# Mutational analysis of a minibinder against DevR/DosR

The binder covered a surface of helices and adjoining loops, mixing nonpolar and charged side chains, on the response regulatory domain of the DNA-binding transcriptional activator DevR/DosR from Mycobacterium tuberculosis. All structures and effects on binding were computed, not measured, and reflect how a predicted interface was judged.

Target sequence: KVFLVDDHEVVRRGLVDLLGADPELDVVGEAGSVAEAMARVPAARPDVAVLDVRLPDGNGIELCRDLLSRMPDLRCLILTSYTSDEAMLDAILAGASGYVVKDIKGMELARAVKDVG

Starting 88-residue binder: SISRAEMEKMSAAELERLIAESRAAFAAFTKEFEARMERIFDALRASSDRAERRAIRRERAETYQIFFRAEGEHFRIVDESREIIRRQ

Structure prediction before any mutation:
Amino acid sequence: KVFLVDDHEVVRRGLVDLLGADPELDVVGEAGSVAEAMARVPAARPDVAVLDVRLPDGNGIELCRDLLSRMPDLRCLILTSYTSDEAMLDAILAGASGYVVKDIKGMELARAVKDVG
Amino acid sequence: SISRAEMEKMSAAELERLIAESRAAFAAFTKEFEARMERIFDALRASSDRAERRAIRRERAETYQIFFRAEGEHFRIVDESREIIRRQ
């Protein structure tokens, strides 16, 4: 069970299609903001939350920390458009299980989600 | 695209302008991306031919890849510019 958080509806649509093509993955919910994710993720009880770093009302890394404090068994995978040493360290310190550059080409996202879950 | 070395030579005012310009360019690019994706989604809804659908999906993947690279470049510019401004 996968919950997807990304602020661009068009991007979410593509990611849902990519993940849904894999029979081992089931997208059980999606959100476009930190506030929406905090409201919906606990109710959906996903195995993995895929969190975009940049959200309109906050930071996906901080969202990861907040979700894990509430749901210690949840696994979080951080998505980013570029990497920096600072962001990667912040993701590790927040408890993220993975940190992946957005690349809809190929199967890298689906594989990362399965590896984390 | 502007390098970190070039940004290091810029004043705080120039870096703030760079951030604003990058934000405006990315906003315009995002609108074009959204319009193009809607056309791609429409084309997939209208197509039943396997080869045609495969070609459209390839275009979809390429369009997303271009967008993600533009998004990353925009945020790199913003983050590095702010870091340099903060450092003086």

The binder's second helix lay against target Val10, Val11 and Arg13, while its third reached from target Asp17 to Arg54 and Tyr82. Each design was made from, and compared with, the best so far, called the incumbent.

## 1. R60M

R60M was predicted to be neutral and was not retained. In the third helix, binder Arg60 had formed a salt bridge with target Asp17, whereas methionine found no stable partner. The bridge appeared dispensable.

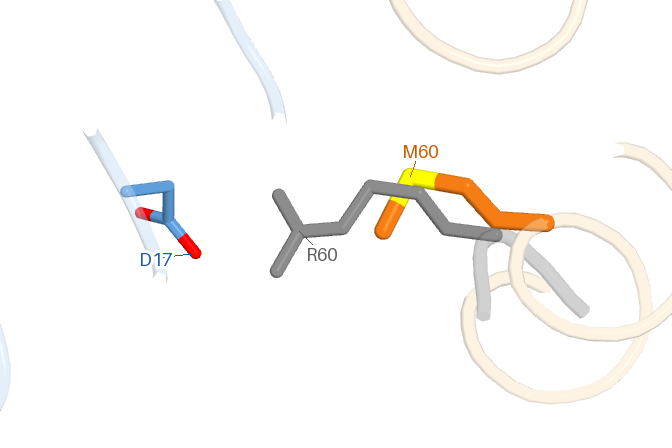
R60M beside target Asp17, with the old side chain gray, the new one orange and the target blue. Throughout, dashed lines are the polar contacts of just the one model drawn; only those that persist from model to model count as bonds in the text.

## 2. E32A/Y64L

E32A/Y64L was a better predicted binder and became the incumbent. Binder Tyr64 had hydrogen-bonded to the backbone of target Val10 and Gly14; leucine simply rested on Gly14, which binder Phe41 now also reached. A smaller side chain may have let the helices settle against this glycine. Position 32 made no lasting contact, but neither mutation was tested alone.

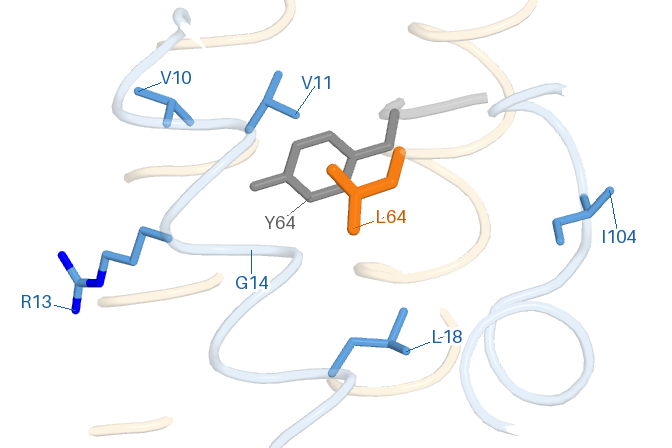
Y64L among target Val10, Val11, Arg13, Gly14, Leu18 and Ile104.

## 3. R45E/F67Y/F75D

R45E/F67Y/F75D was predicted to be slightly beneficial and was carried forward. Like the phenylalanine before it, binder Asp75 touched target Arg54 and Tyr82, but it added a salt bridge to Arg54 and a hydrogen bond to Ser81. Binder Tyr67 stayed on target Val11, and position 45 had no persistent partner. Individual contributions could not be separated.

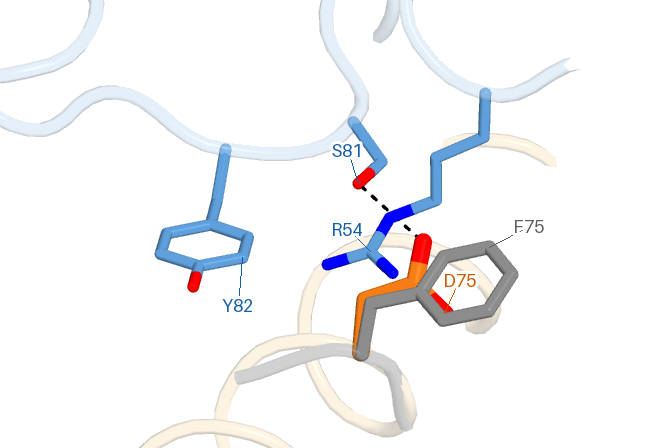
F75D with target Arg54, Ser81 and Tyr82.

## 4. D75H/D79K

D75H/D79K gave a poorer predicted binder and was discarded. Both binder aspartates had formed salt bridges with target Arg54. His75 hydrogen-bonded to it instead, while Lys79 contacted target Tyr82 and Ser84. Removing both acids and adding a positive charge probably suited the arginine poorly.

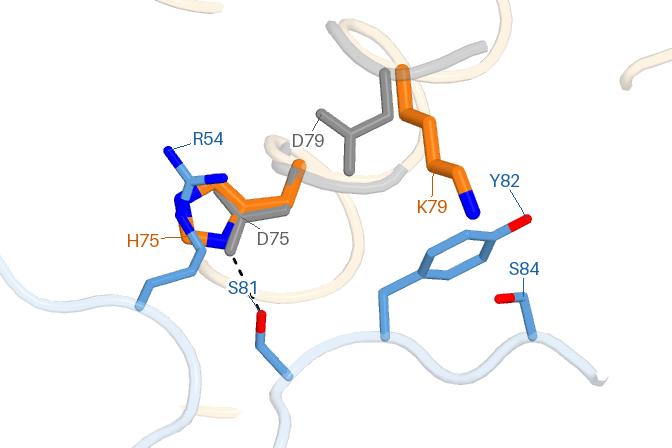
D75H/D79K with target Arg54, Ser81, Tyr82 and Ser84.

## 5. S11N/D75E

The predicted effect of S11N/D75E was neutral, leaving the incumbent in place. The longer acid at binder position 75 preserved the bonds to target Arg54 and Ser81. Binder position 11, in a loop, stayed out of the interface.

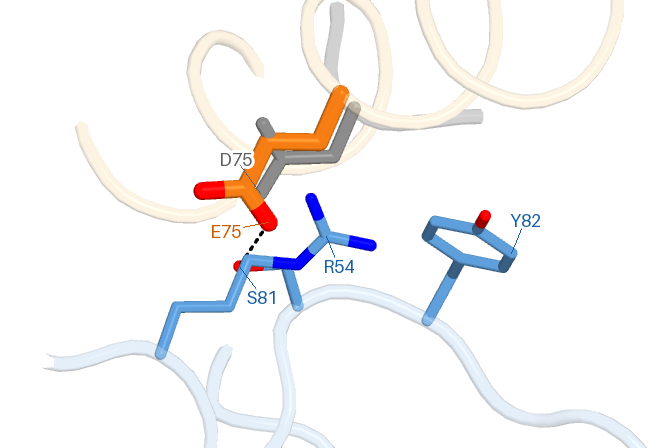
D75E with target Arg54, Ser81 and Tyr82.

## 6. Q65E/G72N

Q65E/G72N was predicted to be deleterious and was dropped. Both binder positions had only grazed the target. Glu65 and Asn72 now hydrogen-bonded to the backbone of target Gly106 and Ser81, respectively, but binder Arg69 lost its salt bridge with target Asp103. The new bonds may not have repaid that loss.

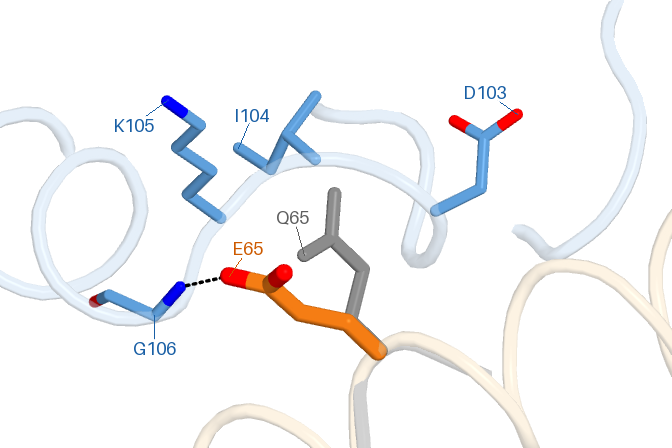
Q65E beside target Asp103, Ile104, Lys105 and Gly106.

## 7. R60M

R60M, now made in design 3, produced a far better predicted binder and a new incumbent. Binder Met60 gave up the salt bridge and nestled against target Gly14, Asp17 and Leu18. Binder Arg57 took over pairing with Asp17, and binder Ala61 met Leu18.

The contrast with design 1 showed that context mattered. Of the intervening mutations, Y64L, one helical turn away, plausibly let methionine reach this nonpolar patch.

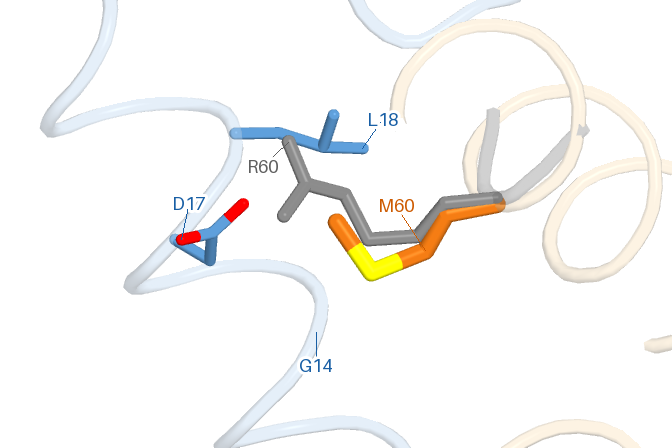
R60M with target Gly14, Asp17 and Leu18.

## 8. M60K/Q65L/R76F

M60K/Q65L/R76F was predicted to be strongly deleterious and was rejected. Binder Lys60 exchanged methionine's packing for a salt bridge with target Asp17, while binder Arg57 lost its own. Leu65 touched target Asp103 and Ile104, and Phe76 remained on target Tyr82. Lost packing at position 60 was a likely, though not isolated, cause.

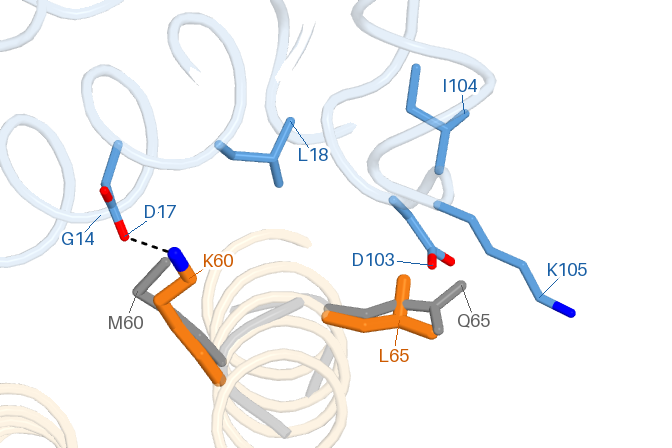
M60K/Q65L with target Gly14, Asp17, Leu18 and Asp103 to Lys105.

## 9. M7L

M7L was neither a better nor a poorer predicted binder, so the incumbent stood. Neither side chain at this position in the binder's first helix engaged the target.

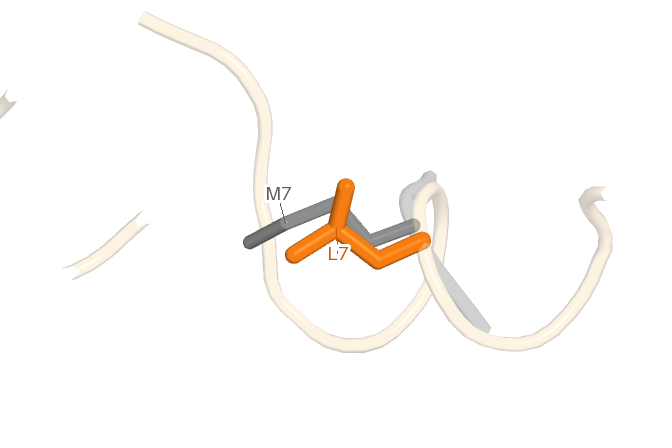
M7L, with no target residue close enough to draw.

## 10. D75Y

D75Y was predicted to be neutral and was not adopted. Binder Tyr75 lay against target Arg54 and Tyr82 without aspartate's salt bridge or its hydrogen bond to target Ser81, which binder Glu71 now bonded. An acid therefore seemed unnecessary at position 75.

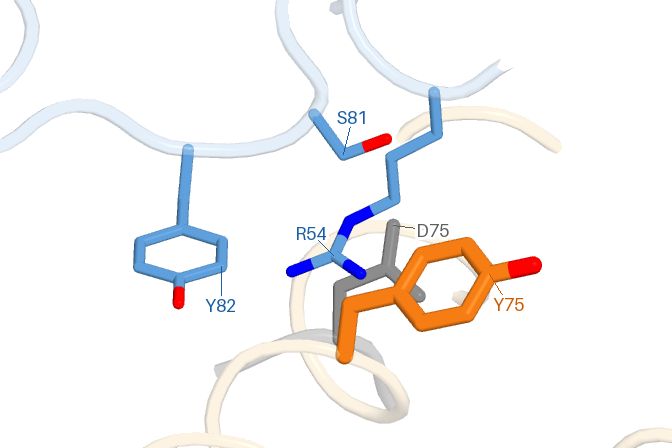
D75Y with target Arg54, Ser81 and Tyr82.

## 11. M7L/H74N/D75H

M7L/H74N/D75H gave a comparable predicted binder, and the incumbent remained. Binder positions 7 and 74 had no regular partners, while His75 kept the hydrogen bond to target Ser81 but not the bridge to Arg54. This tolerance suggested that design 4 had suffered from D79K, or from losing both acids together.

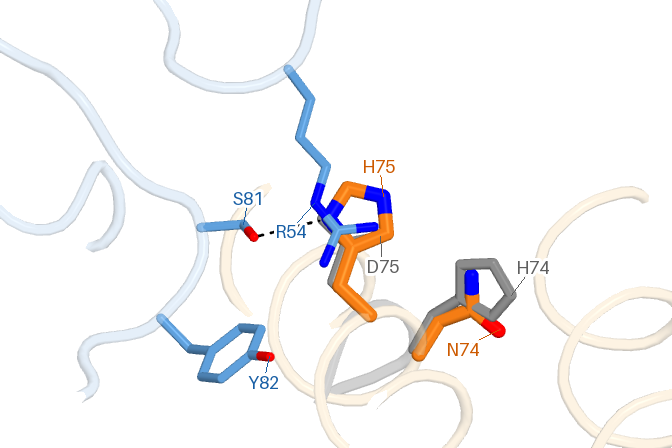
H74N/D75H with target Arg54, Ser81 and Tyr82.

## 12. F68K/G72T

F68K/G72T was a far poorer predicted binder and was set aside. Binder Phe68 had sat against target Val11, Leu15, Lys102 and Asp103. Lysine instead formed salt bridges with target Asp6 and Asp52, while Thr72 hydrogen-bonded to target Ser81. Charge pairing probably could not replace the ring's packing, although crowding at position 72 may have contributed, as it may have in design 6.

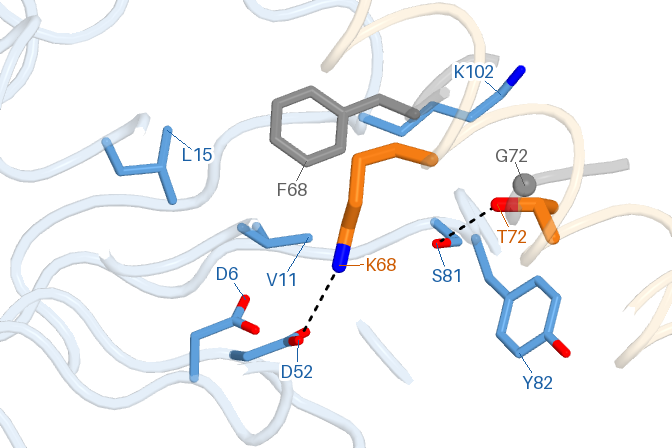
F68K/G72T among target Asp6, Val11, Leu15, Asp52, Ser81, Tyr82 and Lys102.

## 13. S22Q/A55E

S22Q/A55E was predicted to be neutral and was not kept. These positions, in the binder's second and third helices, had no sustained contact with the target before or after.

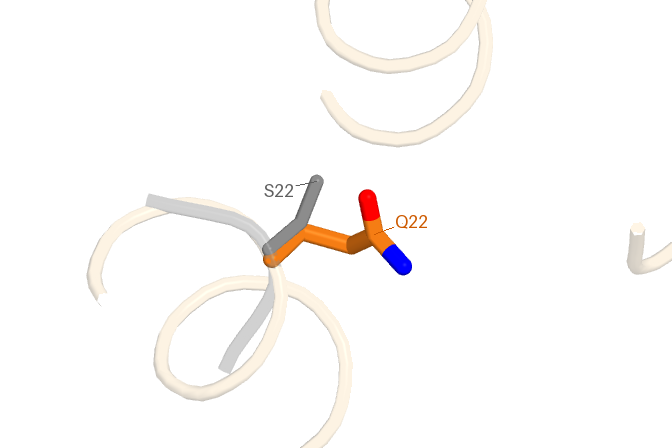
S22Q, with no target residue near enough to show.

## 14. E45Y/Y67N

With E45Y/Y67N, the predicted effect was neutral and the incumbent was unchanged. Binder position 45 lost a salt bridge that had appeared with target Arg13, and Asn67 only brushed target Val11. Neither original contact seemed essential, although binder Phe33 may have compensated by reaching target His8.

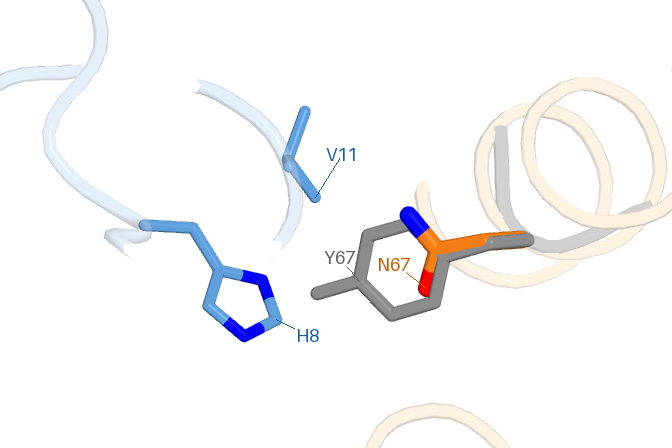
Y67N with target His8 and Val11.

## 15. Q65E/R69E

Q65E/R69E yielded a slightly poorer predicted binder and was not retained. Binder Glu65 gained a salt bridge with target Lys105 but lost glutamine's hydrogen bond to the backbone of target Asp103. Position 69 also lost touch with Asp103. Repulsion from this aspartate may have outweighed the new bridge.

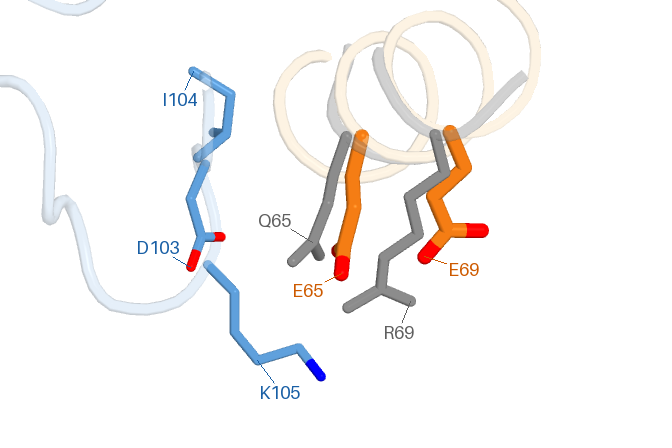
Q65E/R69E with target Asp103, Ile104 and Lys105.

## 16. R57K/L64I

R57K/L64I was predicted to be deleterious and was discarded. Binder Lys57 still paired with target Asp17 but lacked arginine's packing against Leu18 and Ala21. Binder Ile64 stayed on target Gly14 and exchanged Val11 for Leu15. Because charge and hydrophobicity were conserved, shape probably mattered at one or both positions.

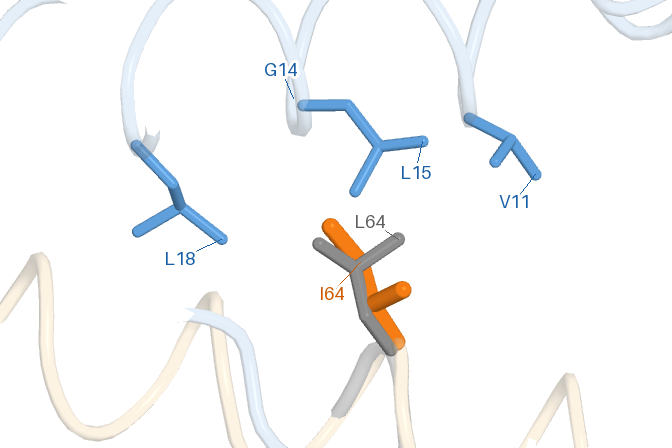
L64I with target Val11, Gly14, Leu15 and Leu18.

## Final design and preferences of the target

Design 7, carrying E32A/R45E/R60M/Y64L/F67Y/F75D, was the best overall. It was a far better predicted binder than the starting design, and its interface was modelled with moderate confidence.

Final sequence: SISRAEMEKMSAAELERLIAESRAAFAAFTKAFEARMERIFDALEASSDRAERRAIRREMAETLQIYFRAEGEHDRIVDESREIIRRQ

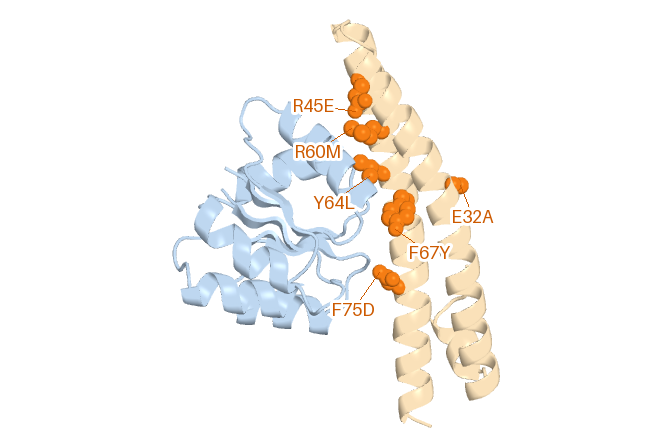
The final complex, with the target pale blue, the binder pale orange and side chains that differ from the start as orange spheres.

The predictions favored nonpolar coverage of the target helix from Val10 to Leu18. On the binder, this meant methionine at 60 together with leucine at 64 and an aromatic ring at 68, alongside the unvaried Phe33, Met37 and Phe41. Around this core, they favored binder Arg57, which both paired with target Asp17 and packed beside it, and an acid facing target Arg54, supplied by binder Asp79. With Asp79 present, position 75 accepted aspartate, glutamate, histidine or tyrosine, and positions 45 and 67 were also tolerant.

The predictions disfavored designs with lysine at binder position 60, 68 or 79, glutamate at 65, a larger residue replacing Gly72, or R57K/L64I, although each of these mutations was tested only in combination. Overall, they favored preserving close nonpolar packing over trading it for salt bridges.